A surface that mixes acidic and basic side chains with exposed nonpolar ones poses a hard chemical problem. A binder must cover the nonpolar groups while finding partners for any charges it removes from water. Such a site, built from strands and loops, lies on our target, a bacterial putative ATP-dependent zinc protease domain-containing protein.

Target sequence: MRRFLSTALVLAALAPQTVAADSRTPGKVIAGWVEKMTVLPWDIVVSAKLDTGALTSSIYAEDIERFEKDDERWVRFTLVLEDADDEVHRIETEAPLTRSVRIKDHDDPSSRRAVVELEFCFDGRRRRTQFSLADRGSFIYPVLLGRRFLEDVAVVDPAATFMTQAACR

Starting nanobody (VHH) sequence: EVQLVESGGGLVQPGGSLRLSCAASGFTFSDSLMSWVRQAPGKGLEWVATISLRRDAIDYVDSVKGRFTISRDNAKKSLYLQMNSLRAEDTAVYYCAKINRGTGELSYRGQGTLVTVSS

Computed backbone of the complex, before any changes:
Amino acid sequence: MRRFLSTALVLAALAPQTVAADSRTPGKVIAGWVEKMTVLPWDIVVSAKLDTGALTSSIYAEDIERFEKDDERWVRFTLVLEDADDEVHRIETEAPLTRSVRIKDHDDPSSRRAVVELEFCFDGRRRRTQFSLADRGSFIYPVLLGRRFLEDVAVVDPAATFMTQAACR
Amino acid sequence: EVQLVESGGGLVQPGGSLRLSCAASGFTFSDSLMSWVRQAPGKGLEWVATISLRRDAIDYVDSVKGRFTISRDNAKKSLYLQMNSLRAEDTAVYYCAKINRGTGELSYRGQGTLVTVSS
């Protein structure tokens, strides 16, 4: 009486697993909601808030001026970065203007932020992403890392901080 | 040498007011994120208020909102806390603090000034 053919189908359904990568999410690190990073080329270590509610990363800058250079759009700005020894670095620099973003909390035509690419070390690796330049000292952390950067790099643990390596390997 | 010197604490009745002052030296005050923190008897440090470098952003712990006002005078290198409608639970040593903006950690604090709210 009746016993035919069920065991082989169940075993085939349970064999999809592969060799684990070096993170729990392929290509991503588990990071805290605040991490240290190294701003390049100046090698200044700062804390960054990892903010899944923001699309574009931002960095604190002052004296932001747009100009043209050889028919290309550029921005001149001063990075204001405090290191762990309480030394404030004021770094005058310029970069190509990648784009402008509208600031939601301003209805003023002057509410657009300049966006540039900057290099930094995050979790031991050299990274490059777009940063909007924020001319305000209103945040504890001088850097916010948004979804445009995080989506291929990190899973954010809201209960943890400082899980990653700031220096490049 | 970094110095933060608090003053203006004392004994006050519930509902009373005090104004705390902090004189800063030995660092660039106008570039610094400044806070008031407090320590109630037998407890850890509690953040009270923070004011930005340019005075354009201010934040408070919920328990003091509407009663306390933080301010700064960059020319005088001074930080202030106006405390109104004081309550017994506001009894603490109040510290002026410089926050390291890069790390988010407290860099320096002063010796503190005692505020006692008691009948």
């Amino acid at each position: 009486m009746r016993r035919f053919l069920s065991t082989a189908l169940v075993l085939a359904a349970l064999a999809p697993q592969t060799v684990a990568a070096d993170s729990r999410t392929p290509g991503k690190v588990i990071a805290g909601w605040v991490e240290k990073m190294t701003v390049l080329p100046w090698d200044i270590v700062v804390s960054a808030k990892l903010d899944t509610g923001a699309l574009t990363s931002s960095i604190y800058a002052e004296d932001i001026e747009r100009f043209e250079k050889d028919d290309e759009r550029w921005v001149r700005f001063t990075l204001v970065l405090e290191d762990a020894d309480d030394e404030v670095h004021r770094i005058e620099t310029e970069a190509p203007l990648t784009r402008s973003v509208r600031i939601k909390d301003h209805d003023d035509p002057s509410s657009r932020r300049a966006v540039v690419e900057l290099e930094f070390c995050f979790d031991g690796r050299r990274r490059r992403t777009q940063f909007s330049l924020a001319d305000r000292g209103s945040f504890i952390y001088p850097v916010l890392l948004g979804r445009r950067f995080l989506e291929d790099v990190a899973v954010v643990d809201p209960a943890a901080t400082f899980m990653t390596q700031a220096a490049c390997r | 040498e970094v110095q933060l010197v608090e003053s203006g604490g004392g004994l006050v009745q519930p509902g009373g007011s005090l104004r705390l002052s902090c004189a800063a030296s030995g660092f660039t005050f106008s570039d610094s994120l400044m806070s008031w923190v407090r320590q109630a008897p037998g407890k850890g440090l509690e953040w009270v208020a923070t004011i930005s470098l340019r005075r354009d952003a201010i934040d408070y712990v919920d328990s003091v909102k509407g009663r306390f006002t933080i301010s700064r005078d960059n020319a005088k290198k001074s930080l202030y806390l106006q405390m109104n409608s004081l309550r017994a639970e506001d009894t603490a040593v109040y510290y002026c603090a410089k926050i390291n903006r890069g790390t988010g950690e407290l860099s320096y604090r002063g010796q503190g000034t005692l505020v006692t709210v008691s009948s």

Every structure and binding effect here is computed, and none is measured. Residues are numbered sequentially along each chain, not by an antibody scheme. Each design alters the running best, initially the starting nanobody, which the model cannot place reliably on the target.

## Design 1: D31W/N100R/G102H

Tryptophan replaces an aspartate in the binder's CDR1 loop, while arginine and histidine enter CDR3. The old residues have no dependable contacts to consult. The design underperforms in silico. Its placement also stays uncertain, so no contact explains the loss, and the three changes cannot be judged separately.

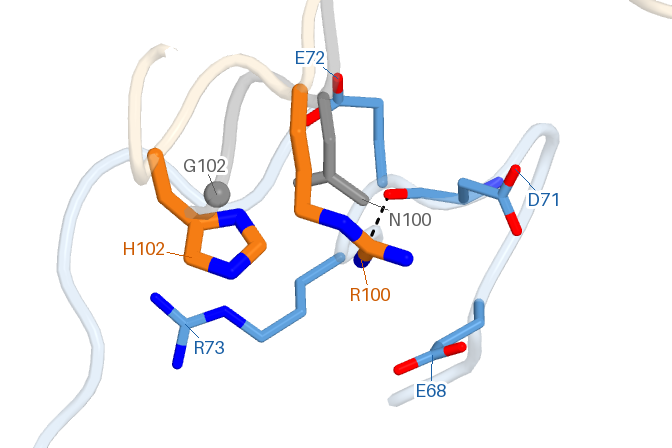
N100R and G102H near target Glu68, Asp71, Glu72 and Arg73, with the old binder overlaid on the new pose, old side chains gray, new ones orange and target residues blue. These views use one predicted model apiece and draw its polar contacts as dashes; the text follows the consensus of the predictions, so the two can differ.

## Design 2: N100M

In CDR3, the binder's Asn100, with no established partner, trades its amide for a flexible nonpolar chain. Predicted binding is weaker. No reliable complex emerges to show why.

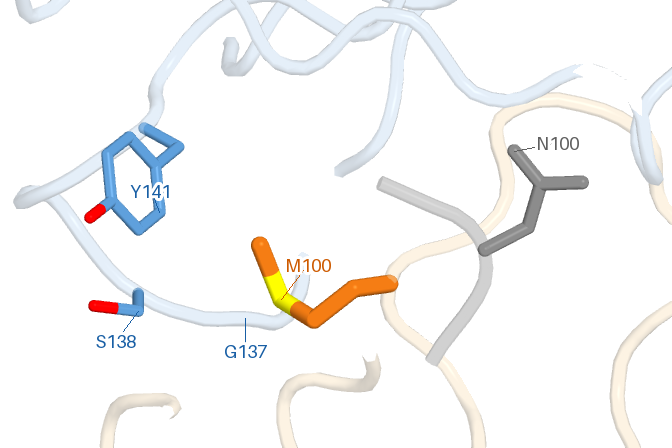
N100M beside target Gly137, Ser138 and Tyr141, with the old binder overlaid on the new pose.

## Design 3: S107L

Further along CDR3, leucine replaces the binder's small, polar Ser107, whose contacts are unknown. By the model, this design is less likely to bind than the start. Its position on the target remains unresolved, and so does the cause.

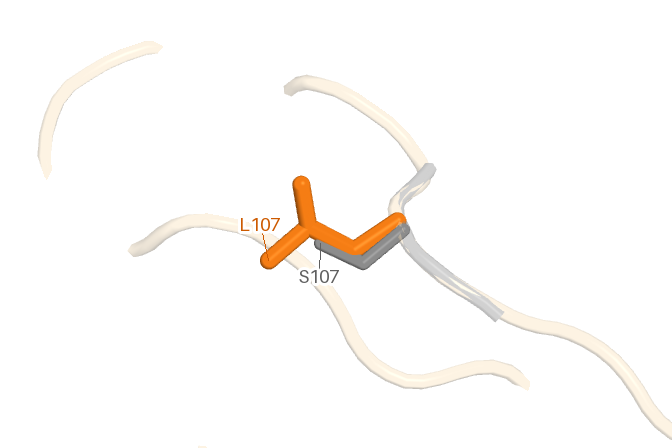
S107L, with the old binder overlaid on the new pose and no target residue near enough to draw.

## Design 4: N100S

The binder's Asn100, still without defined contacts, becomes a shorter residue that can also form hydrogen bonds. The change weakens predicted binding. The geometry is again too uncertain to interpret.

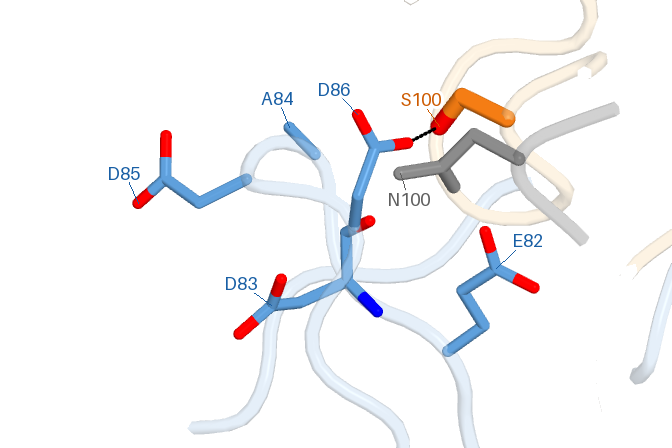
N100S beside the target stretch from Glu82 to Asp86.

## Design 5: T103A

Alanine removes the hydroxyl and branching of the binder's Thr103, a CDR3 residue with no assigned partner. This design underperforms the start in silico, with no trustworthy contacts to account for it.

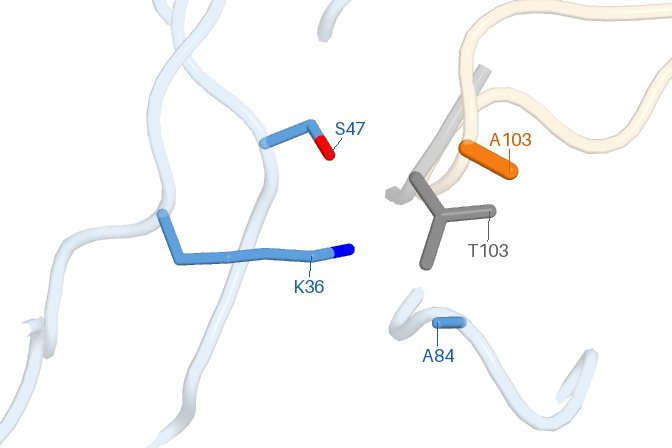
T103A with target Lys36, Ser47 and Ala84.

## Design 6: G104L

The binder's Gly104 in CDR3, likewise unplaced, gains a branched hydrocarbon side chain. Predicted binding is stronger, and this design becomes the running best.

The nanobody now takes a defined position, with its Leu104 resting against target Ser47 and Tyr141. Leucine probably supplies an anchor by covering part of the aromatic ring. Replacing glycine may also reduce the flexibility that the loop must give up to bind.

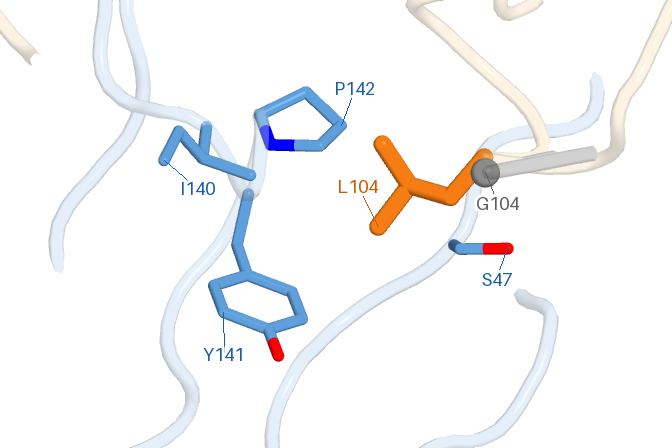
G104L with target Ser47, Ile140, Tyr141 and Pro142.

## Design 7: L53W/D56N/I58T

All three changes fall in the binder's CDR2. Beforehand, Leu53 grazes target Ser138, Asp56 lies against target Gly137 and hydrogen-bonds to its backbone, and Ile58 has no consistent contact. The design outperforms the running best in silico, and all three changes carry forward.

Binder Trp53 packs against target Tyr60 and hydrogen-bonds to it, while binder Asn56 and Thr58 only brush target Gly137 and Ile140, respectively. Elsewhere, binder Asp31 loses a salt bridge to target Arg90, and binder Arg101 loses a hydrogen bond to the backbone of target Val80. The aromatic contact may offset these losses, but no single change can be given the credit.

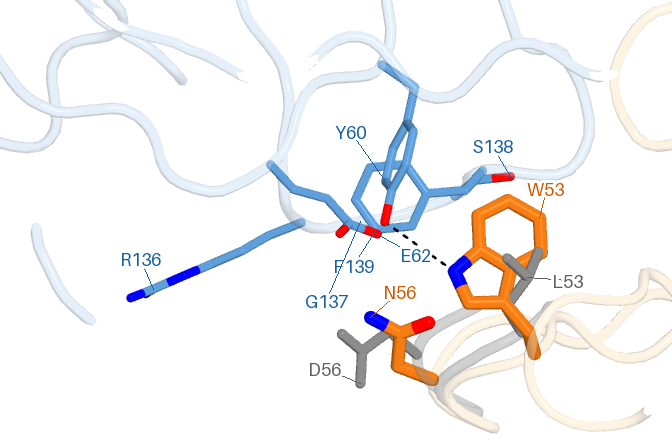
D56N and L53W with target Tyr60, Glu62 and the loop from Arg136 to Phe139.

## Design 8: D31S/N56I/R101K

Each CDR receives a change. The binder's Asp31 and Asn56 make glancing contact with target Arg90 and Gly137, respectively. Its Arg101 lies against target Val80 and Glu82, with a hydrogen bond from its backbone to the latter. Predicted binding is far weaker.

The model no longer settles on a placement. Lysine keeps the charge of arginine but lacks its broad guanidinium group, and isoleucine removes a polar amide. Either could matter, as could the loss of the aspartate.

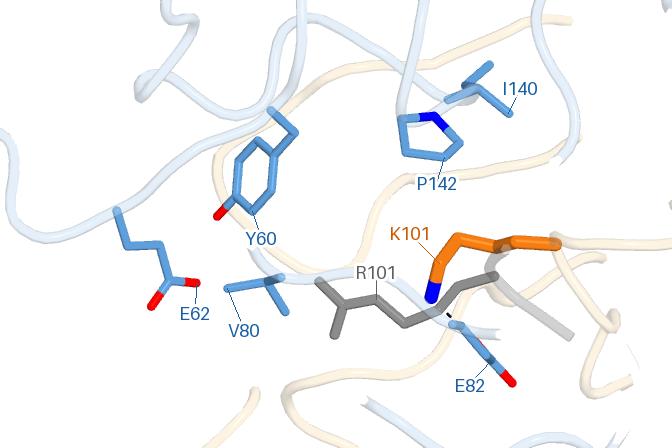
R101K among target Tyr60, Glu62, Val80, Glu82, Ile140 and Pro142.

## Design 9: N100S

Serine replaces the binder's Asn100, which now packs against target Glu82 and hydrogen-bonds to target Asp86 and the backbone of target Asp83. The change is predicted to destabilize the complex greatly.

No reliable arrangement remains. An amide can donate and accept hydrogen bonds through separate atoms, and the shorter hydroxyl probably cannot span the same partners.

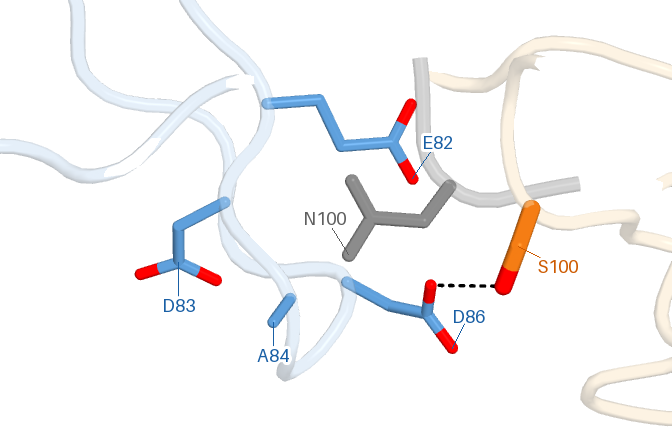
N100S with target Glu82, Asp83, Ala84 and Asp86.

## Design 10: R54V/I99V/N100S

Two valines accompany the same serine. In the running best, binder Arg54 in CDR2 forms a salt bridge with target Glu62, binder Ile99 in CDR3 skims target Glu82, and binder Asn100 holds the contacts just described. The model rates this design far less likely to bind.

Its docking becomes uncertain. Since N100S alone causes a large loss, we learn little about either valine.

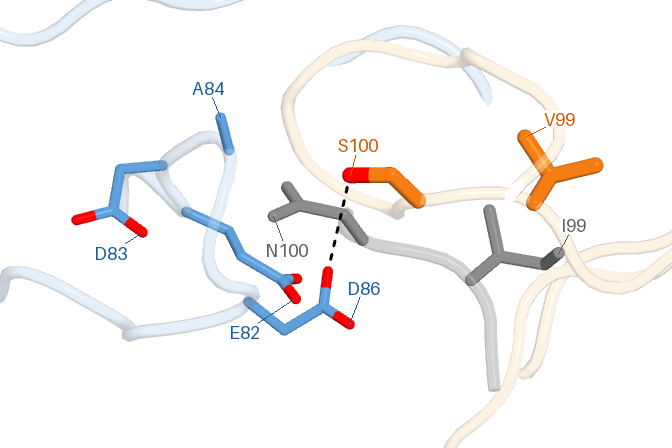
N100S and I99V with target Glu82, Asp83, Ala84 and Asp86.

## Design 11: S107D

The binder's Ser107 hydrogen-bonds to target Asp86, and this change exchanges its hydroxyl for a carboxylate. In silico, the design underperforms by a wide margin.

It has no dependable placement. A likely cause is repulsion, since the new negative charge would sit beside an acidic stretch of the target.

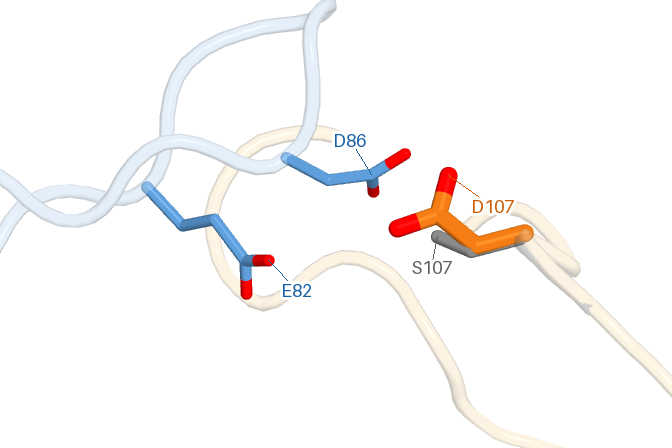
S107D near target Glu82 and Asp86, with the variant overlaid on the earlier design's pose.

## Design 12: S107L

Leucine now replaces the binder's Ser107, removing the hydroxyl that bonds to target Asp86. Predicted binding is far stronger, making this the running best.

Binder Leu107 packs against target Asp86, and the nanobody shifts. Its framework Trp47 meets target Trp33, and its Ser52 gains packing and a hydrogen bond with target Ser138. In exchange, binder Trp53 leaves target Tyr60, binder Arg54 loses its salt bridge to target Glu62, and binder Ala57 leaves target Ser138.

Leucine is no natural partner for a carboxylate, so the gain plausibly comes from the new fit as a whole. The same change underperforms in Design 3, which suggests that its value depends on changes adopted since.

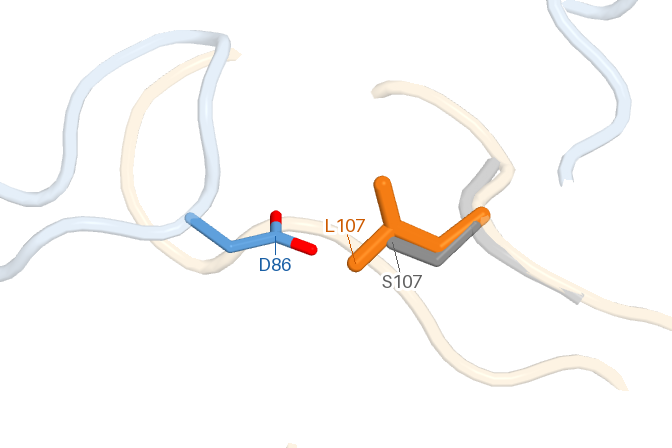
S107L beside target Asp86, with the old binder overlaid on the new pose.

## Design 13: N100S

Serine is tested in the shifted complex, where binder Asn100 hydrogen-bonds to the target's Glu82, Asp86 and Asp83 backbone and also packs against that glutamate. By the model, binding becomes far less likely.

Binder Ser100 merely grazes target Ala84. The nanobody moves, and its Ser52 and Trp53 lose their contacts with target Ser138. The amide therefore seems to help position the whole binder, including CDR2.

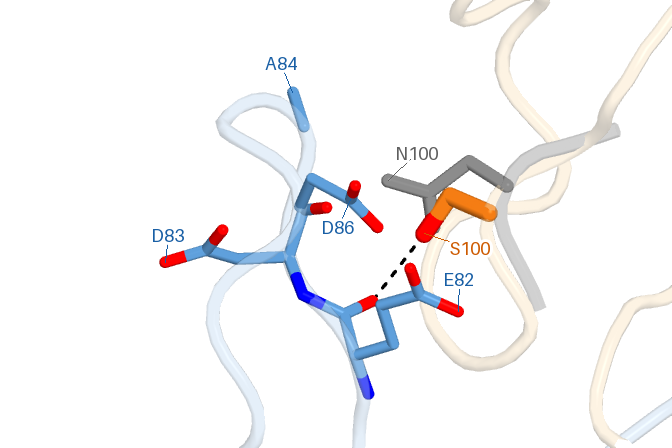
N100S alongside target Glu82, Asp83, Ala84 and Asp86.

## Design 14: E105R

This change reverses the charge of the binder's Glu105 in CDR3, which lies against target Lys36 and forms a salt bridge with it. The predicted complex is strongly destabilized.

The model cannot place the variant with confidence. Turning an attractive ion pair into two neighbouring positive charges is the probable reason.

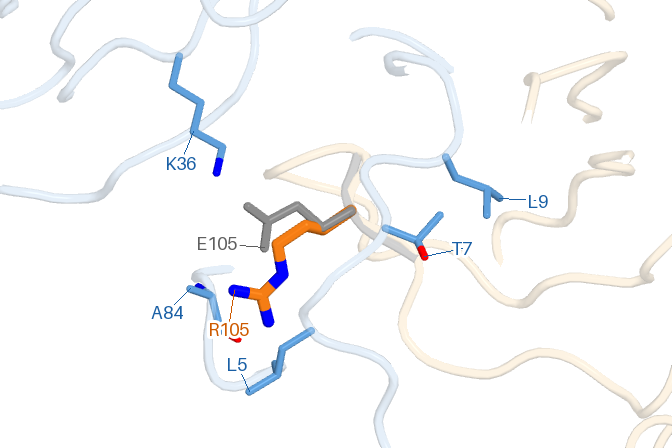
E105R with target Leu5, Thr7, Leu9, Lys36 and Ala84, the variant overlaid on the earlier design's pose.

## Design 15: L106M

The binder's Leu106 in CDR3, which has no persistent target contact, becomes an unbranched methionine of similar size. Predicted binding is far weaker.

Met106 finds no steady partner either, but binder Asn100 loses its hydrogen bond to target Glu82. Leucine may support the shape of the loop, although the contacts do not fully explain so large an effect.

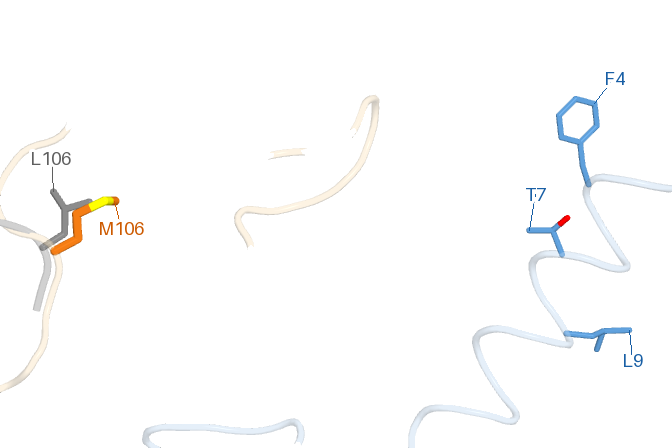
L106M with target Phe4, Thr7 and Leu9.

## What the predictions favor

The overall best is Design 12, carrying L53W/D56N/I58T/G104L/S107L. It far outperforms the start in silico, and its interface is modelled with confidence.

Final sequence: EVQLVESGGGLVQPGGSLRLSCAASGFTFSDSLMSWVRQAPGKGLEWVATISWRRNATDYVDSVKGRFTISRDNAKKSLYLQMNSLRAEDTAVYYCAKINRGTLELLYRGQGTLVTVSS

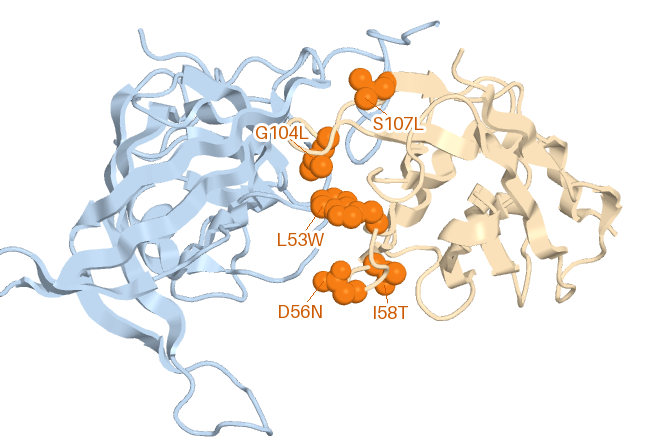
The whole final complex, with the target pale blue, the binder pale orange and side chains that differ from the start as orange spheres.

In CDR3, the predictions favor leucine at binder position 104, against target Ser47 and Tyr141. With that leucine and the CDR2 changes present, they favor another at 107, against target Asp86. Polar residues from the starting loop complete the fit. Binder Asn100 offers an amide to target Glu82, Asp83 and Asp86, binder Arg101 pairs with target Glu82, and binder Glu105 pairs with target Lys36. The backbones of binder Gly102 and Thr103 hydrogen-bond to target Ser47.

CDR2 covers the target loop from Arg136 to Tyr141, with hydrogen bonds from the binder's small, polar Ser52 and Asn56 and packing from its aromatic Trp53. Binder Asp59 pairs with target Lys49, and binder Trp47 rests on target Trp33. These roles come from the modelled structure, as none of these positions is tested alone.

The predictions disfavor serine or methionine at binder position 100, a positive charge at 105, a negative charge at 107, and even the mild exchange of leucine for methionine at 106. They favor a binder that adds nonpolar packing while keeping its amide contacts and complementary charges in place.